Mutational analysis of a nanobody designed against Algoriphagus thioredoxin

The starting design was a 118-residue nanobody modelled against thioredoxin from Algoriphagus, with its binding loops and part of its framework lying across a helix and alongside a strand of the target. Every structure and binding outcome described here was computed, and none was measured.

Target sequence: MKTQIKITLALFSLVLIASCSNKTEEASNKIVAVTDFDKVQSENEDLVILDVRTPEEFSEGHIKDAILINFMGDDFQSKIENLDKSKTYLLYCKAGGRQEKASIQMESMGFENILLLDGGMTSWLAEGKPTEQ

Starting nanobody: QVQLVESGGGLVQPGGSLRLSCVASGFTLSDYNVNWFRQAPGKEREFVAGVLIDGDEKYYADSVKGRFTVSRDDAKNTVYLQMNSLKPEDTGVYYCKRFRFLSRLRLWGQGTQVTVSS

Modelled complex:
Amino acid sequence: MKTQIKITLALFSLVLIASCSNKTEEASNKIVAVTDFDKVQSENEDLVILDVRTPEEFSEGHIKDAILINFMGDDFQSKIENLDKSKTYLLYCKAGGRQEKASIQMESMGFENILLLDGGMTSWLAEGKPTEQ
Amino acid sequence: QVQLVESGGGLVQPGGSLRLSCVASGFTLSDYNVNWFRQAPGKEREFVAGVLIDGDEKYYADSVKGRFTVSRDDAKNTVYLQMNSLKPEDTGVYYCKRFRFLSRLRLWGQGTQVTVSS
């Protein structure tokens, strides 16, 4: 009788656990120092690098493999909606302002795994990291 | 002590409506953005709707646009999800989640079941 009750409670608990029974999770909005970028990229095979600057800024130099979605463009929301929300995104802009606003909007749209490059392209360049055109 | 509690789920026929509530206790909900998610059996949870602080900006999954409306009543410490024109594919457990910029913790409710079946 006690064993049946425990099994029944365990089954309900397993269902609750499978149904996201955890009430608190660690935040997905994590600040990544430029000096940690290579480690973060190696630890996240599906990392998507998202440049939220203007096309003009992007053409002057961007991080290798970055996808451009202009935060200030009229189509930002529609382009973000097409992205796979299960992936991890590293956002960067010039200095941090646009990436912060973009991350808030993206989490509001259901993105859960968002990283922010500390100091954006400005810090990237100051650390001597490579760019592409 | 700090929790989100969803309510208002139930069994409804296709084309019906439900209004879900997400009530916060132990904290001030007006300090947070809130998302609704759902999870059907055997599937991963999926985003449904989100509302930012101040309630000015709202976002919806494509599958629910035009049918669902998210809103907040910060005086009642509550976020709502109005679900209209319900379809069988809307069946699942609905959860609310709070978040805000740079907070490391996300808080989830325990969920409320919605079943759309004829």

With each chain numbered sequentially, not by an antibody scheme, binder residues Asn35, Phe47, Leu52, Tyr59, Phe99 and Phe101 covered the target helix around Ile104 and Ser108. The end of CDR3 and the adjoining framework formed backbone hydrogen bonds with target Lys23, Glu25 and Ala27, while binder Arg45, Lys65, Lys97 and Arg106 paired with target glutamates. Each round mutated the best design so far, called the incumbent.

Round 1 changed Leu102 to Phe and Leu105 to Asn, and the binder's predicted hold on the target was far weaker. These CDR3 leucines had rested against target Ile31 and Thr24, respectively. Added bulk or added polarity may have disturbed that packing, but the variant could not be placed reliably, so its contacts were unknown. The starting design remained the incumbent.

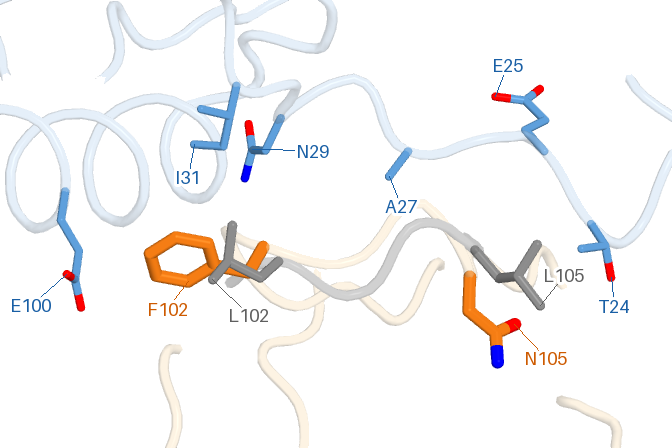
Leu102 to Phe and Leu105 to Asn near target Thr24 and Ile31, with old side chains gray, new ones orange and target residues blue. The close-ups each come from a single predicted structure, whose polar contacts are dashed; the text follows the consensus of the predictions, so the two can differ.

In round 2, Leu52 to Pro and Lys97 to Ser likely made a far looser binder than the incumbent. Leu52 had lain against target Ile104 and Ser108, and Lys97 had formed a salt bridge with target Glu107. No dependable binding mode emerged. Loss of the charge pair was a plausible cause, although the mutations were not tested separately.

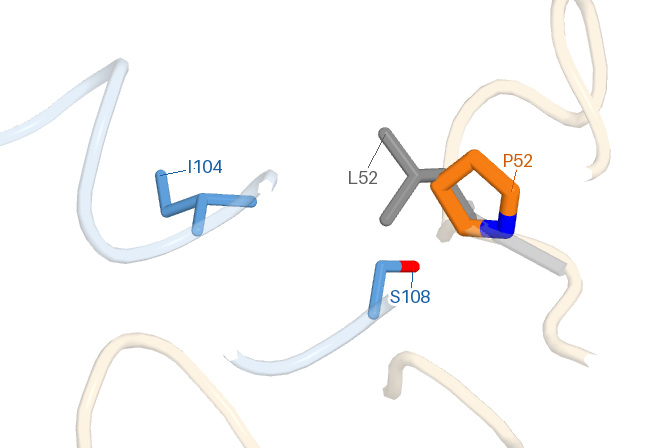
Leu52 to Pro beside target Ile104 and Ser108.

Round 3 combined Leu52 to Gly, Leu102 to Phe and Leu105 to Asn, presumably leaving the binder much inferior to the incumbent. Glycine removed the side chain that met target Ile104 and Ser108, but the other two mutations had already been enough to unsettle the modelled complex in round 1.

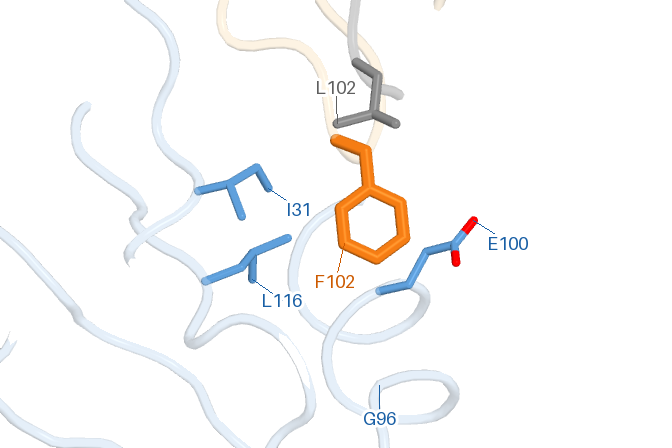
Leu102 to Phe with target Ile31, Glu100 and Leu116.

With Tyr59 to Asn, Phe99 to Asn and Ser103 to Asp in round 4, the computed grip weakened sharply. Tyr59 had spanned target Gln77, Gln105, Ser108 and Met109, and Phe99 had covered target Glu107 and Ser108, whereas Ser103 only grazed target Ala27. The variant's position was uncertain, perhaps because small amides could not replace broad aromatic surfaces.

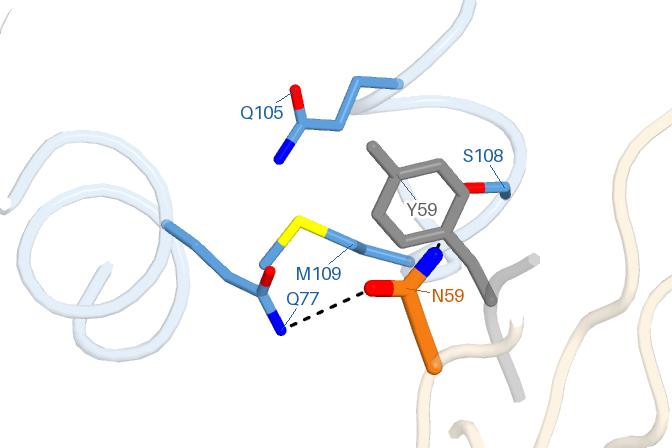
Tyr59 to Asn among target Gln77, Gln105, Ser108 and Met109.

Round 5 introduced Phe99 to Pro, Arg104 to Leu and Leu107 to Tyr, which probably loosened binding greatly. Arg104 had bonded to target Ala27 through its backbone, as leucine also could, and Leu107 had only brushed target Lys23 and Thr24. Replacing the Phe99 ring with a backbone-constraining proline was therefore a reasonable suspect, though no trustworthy complex was available to check.

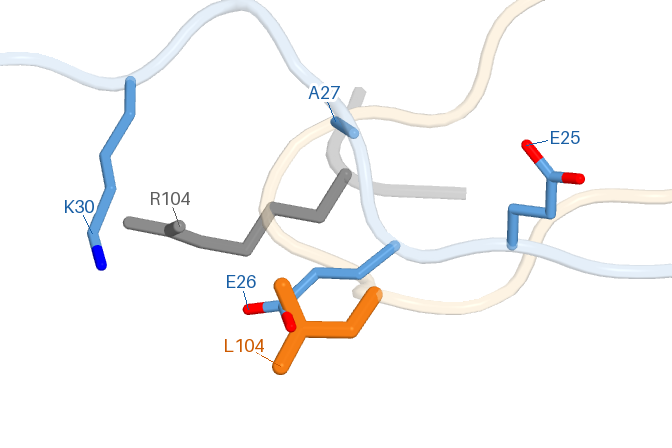
Arg104 to Leu near target Glu25, Glu26 and Ala27.

In round 6, Leu52 to Asn and Tyr59 to Ile gave a binder expected to fall far below the incumbent. Both original side chains had leaned on the target helix at Ser108, and the variant found no convincing placement. Isoleucine is hydrophobic but may have lacked the reach and flat face of tyrosine.

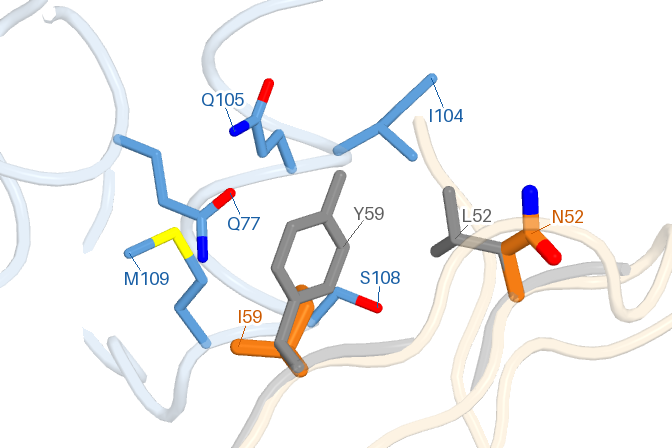
Tyr59 to Ile and Leu52 to Asn with target Gln77, Ile104, Ser108 and Met109.

Round 7 changed Gly50 to Asn and Ser103 to Asp, and the modelled hold was much weaker. The original residues had made only glancing contact with target Ser108 and Ala27, respectively, so lost contacts did not explain the ill-defined complex. There may have been little room for a side chain at binder position 50.

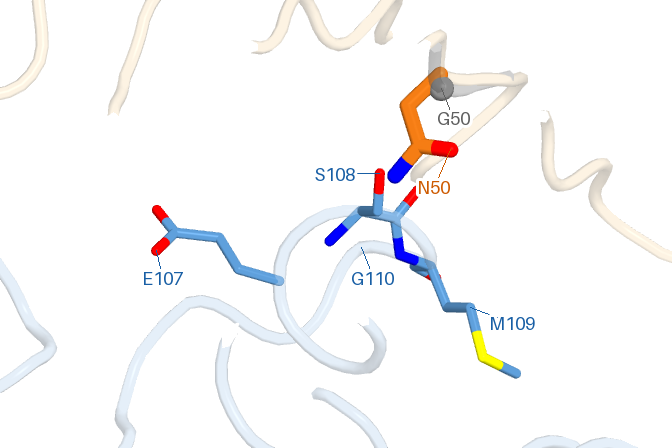
Gly50 to Asn near target Ser108 and Met109.

Asn35 to Pro and Tyr59 to Ala, in round 8, likely produced a much looser binder. Asn35 had hydrogen-bonded to the backbone of target Glu107 and rested on target Ser108. Proline cannot supply that bond, and alanine lacks the tyrosine ring, so either loss could explain why no clear pose remained.

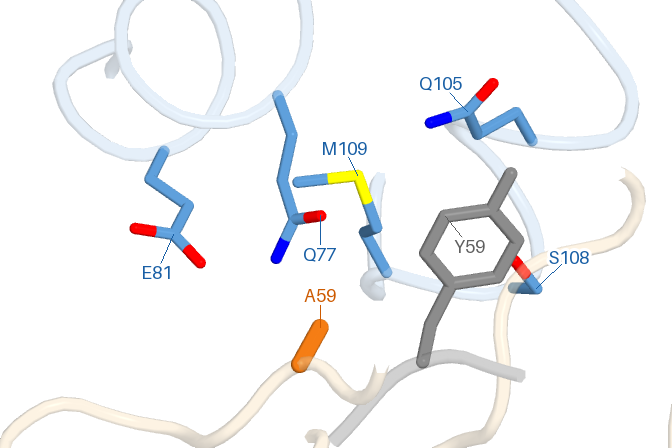
Tyr59 to Ala with target Gln77, Gln105, Ser108 and Met109.

Round 9 brought Asn33 to His and Glu57 to Asn, which presumably made the binder superior to the incumbent. Asn33 had scarcely reached target Ile104, whereas histidine packed against it, suggesting that the larger ring covered this hydrophobic side chain better. Binder residue 57 had no persistent contact in either form, though removing its charge might have helped near an acidic target. This variant became the incumbent.

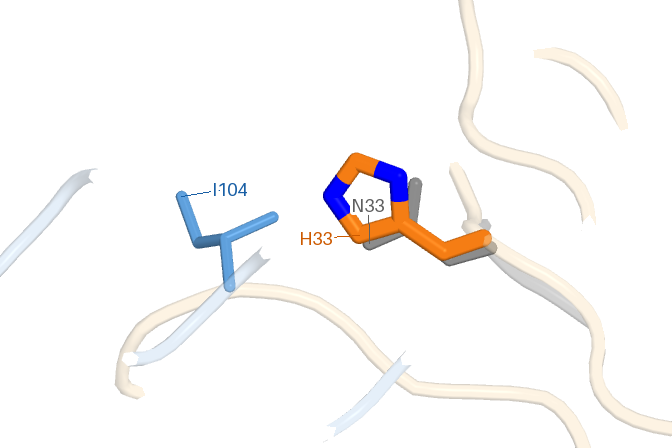
Asn33 to His beside target Ile104.

In round 10, with Gly50 to Tyr, Tyr59 to Gln and Leu105 to Ile, the predicted hold was far weaker than the new incumbent's. The binder could not be positioned with confidence. Crowding near target Ser108 or loss of the Tyr59 ring seemed likelier causes than the conservative exchange beside target Thr24.

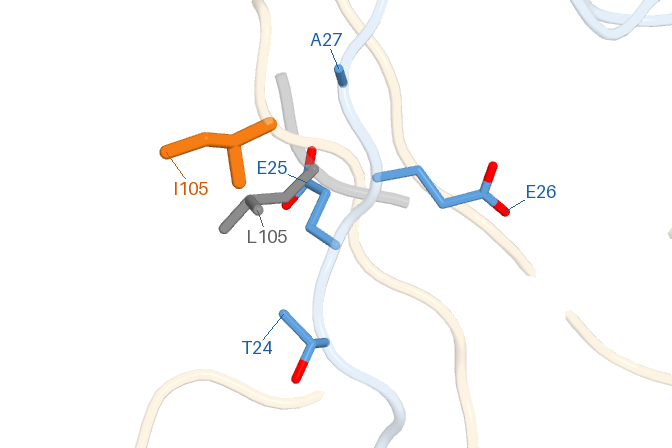
Leu105 to Ile near target Thr24 and Glu25.

Round 11 combined Asp56 to Ile, Arg104 to Pro and Leu105 to Ile, likely yielding a tighter binder. Proline gave up the salt bridge that Arg104 made to target Glu26 in the incumbent, but kept the backbone bond to target Ala27 and may have stiffened the loop. Packing at binder position 105 moved from target Thr24 to Glu25, and binder Lys97 gained a salt bridge with target Glu112. Position 56 shed a negative charge without engaging the target. No mutation could be credited alone, and all three were carried forward.

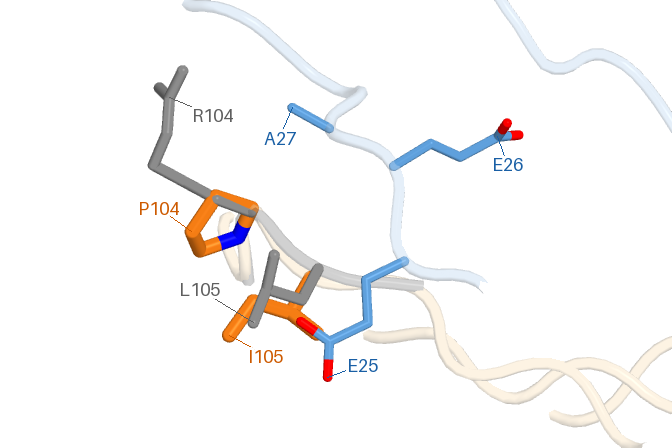
Arg104 to Pro and Leu105 to Ile alongside target Glu25, Glu26 and Ala27.

In round 12, His33 to Val and Gly50 to Gln made the binder markedly inferior in predicted binding. Valine removed the ring that lay on target Ile104, while glutamine added bulk near target Ser108. The pose was unresolved, as with every replacement of Gly50, again suggesting limited space there.

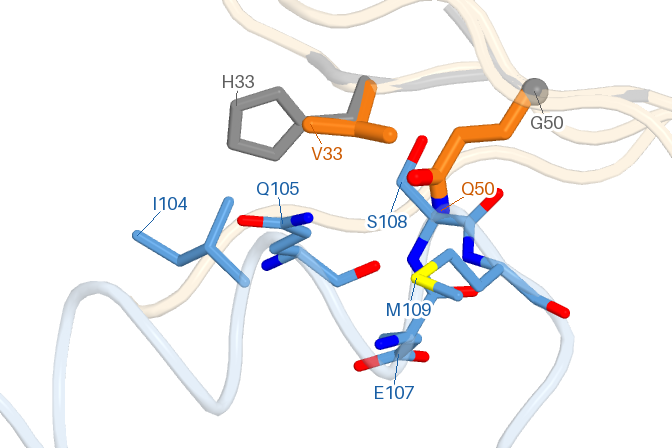
Gly50 to Gln and His33 to Val with target Ile104 and Ser108.

Round 13 changed Leu52 to Tyr, Phe99 to Trp and Phe101 to Arg, and the computed hold fell steeply. Phe101 had sat against target Glu100, Ile104 and Leu116, a largely hydrophobic patch that probably suited arginine poorly despite the glutamate. The other two mutations could have crowded the target helix, and without a reliable structure these explanations could not be separated.

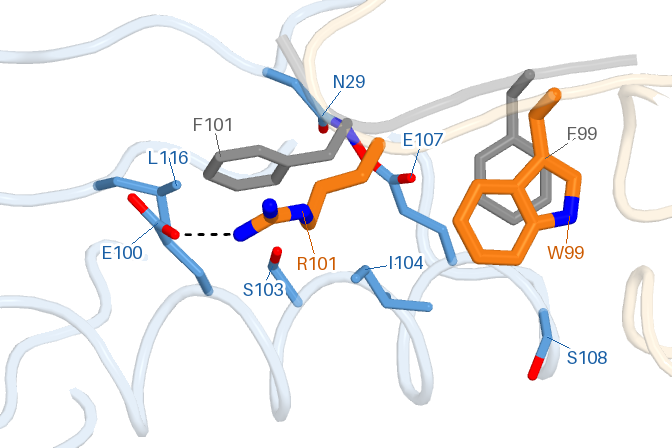
Phe101 to Arg and Phe99 to Trp among target Glu100, Ile104, Glu107 and Leu116.

In round 14, Leu52 to Pro and Ser103 to Asp probably tightened binding relative to the incumbent. Local contacts did not explain this: proline lost the packing on target Ile104 and only skimmed Ser108, while binder residue 103 traded a faint contact with target Ser28 for one with Ala27. Elsewhere, binder Gln1 gained a hydrogen bond to target Ser21 and binder Trp108 settled against target Lys23, perhaps through a small repositioning. Both mutations were kept. Their poor showings in rounds 2, 4 and 7 may have reflected the accompanying mutations or the earlier background.

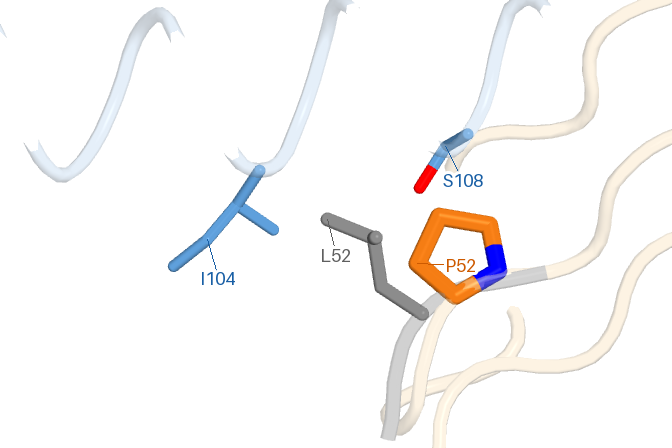
Leu52 to Pro with target Ile104 and Ser108.

Round 15 introduced Asn35 to Asp, Tyr59 to Phe and Leu107 to Phe, presumably leaving the binder far inferior to this incumbent. No credible pose was obtained. A charged aspartate cannot donate a hydrogen bond, which may have broken the link to the backbone of target Glu107. Removing the Tyr59 hydroxyl or enlarging Leu107, which by then lay against target Asn22, could also have contributed.

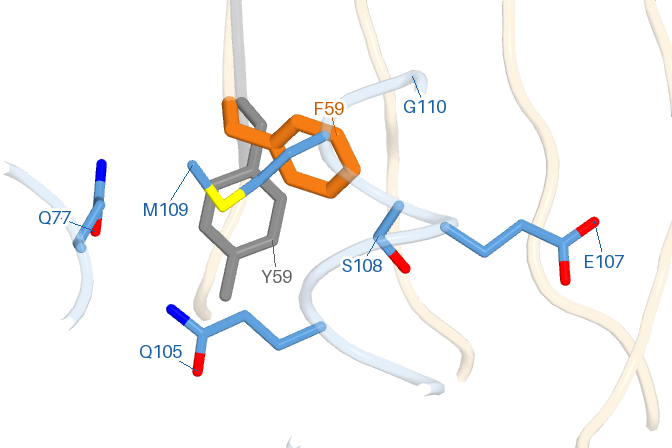
Tyr59 to Phe near target Gln77, Gln105, Ser108 and Met109.

With Asn35 to Asp, Asp103 to Tyr and Leu107 to Lys in round 16, the expected hold was much weaker. Asp103 had hardly met target Ala27, whereas lysine replaced the leucine resting on target Asn22. The complex was again indeterminate, and the recurrence of Asp35 suggested, without proving, that an acid was unwelcome near target Glu107.

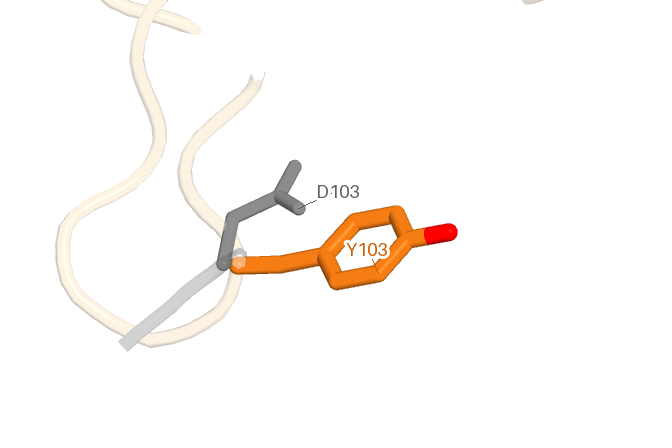
Asp103 to Tyr, with no target residue near enough to be drawn.

In round 17, Leu102 to Ile and Arg106 to Trp likely made a far looser binder. Arg106 had combined a backbone bond to target Glu25, packing on Ala27 and a salt bridge with Glu107. Tryptophan could not retain the charge pair, and isoleucine altered the shape presented to target Ile31. Either might account for the lack of a well-defined pose.

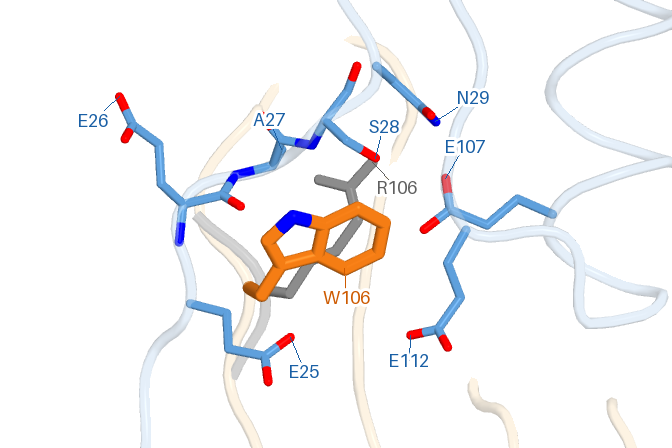
Arg106 to Trp with target Glu25, Ala27 and Glu107.

Round 18 changed Lys97 to Asp, Phe101 to His and Leu102 to Lys, and the binder was predicted to be greatly inferior to the incumbent. Its placement was unreliable, but reversing the charge that had bridged target Glu107 and Glu112 would be expected to cause repulsion. The other mutations put polar groups where nonpolar ones had met target Ile104, Leu116 and Ile31.

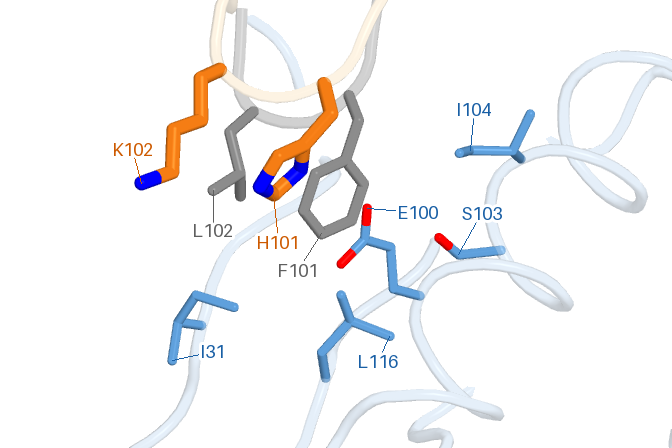
Phe101 to His and Leu102 to Lys near target Ile31, Ile104 and Leu116.

The best design was thus the round 14 variant, carrying His33, Pro52, Ile56, Asn57, Asp103, Pro104 and Ile105. Its interface was modelled with confidence, and it was predicted to bind far better than the starting design.

Final nanobody: QVQLVESGGGLVQPGGSLRLSCVASGFTLSDYHVNWFRQAPGKEREFVAGVPIDGINKYYADSVKGRFTVSRDDAKNTVYLQMNSLKPEDTGVYYCKRFRFLDPIRLWGQGTQVTVSS

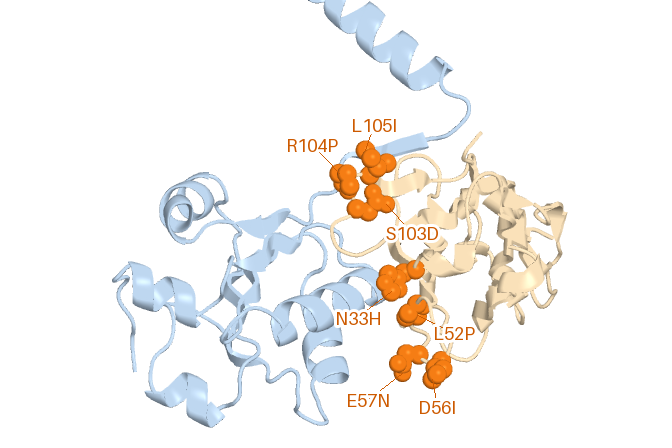
The final complex, with the target pale blue, the binder pale orange and side chains that differ from the start shown as orange spheres.

Overall, the predictions favored rings over the target helix from Glu100 to Met109, supplied by binder His33, Phe47, Tyr59, Phe99 and Phe101, with a neutral amide at binder position 35 bonding to the target backbone. They favored aliphatic side chains at binder positions 102, 105 and 107, which in the final complex met target Ile31, Thr24 and Asn22. Positive charges at binder positions 45, 65, 97 and 106 complemented target Glu25, Glu81, Glu107 and Glu112, although the framework residues were never varied. Backbone pairing through binder residues 104, 106 and 108 completed the core of the interface and accommodated proline at 104.

The predictions disfavored variants that added a side chain at binder position 50, placed an acid at 35, removed the positive charge at 97 or 106, or replaced Tyr59, Phe99, Phe101 or Leu102. Because mutations always came in groups, each of these cautions was an inference. The predicted gains came from altering the edges of the interface while leaving its central packing residues and the charge pairs to target Glu107 in place.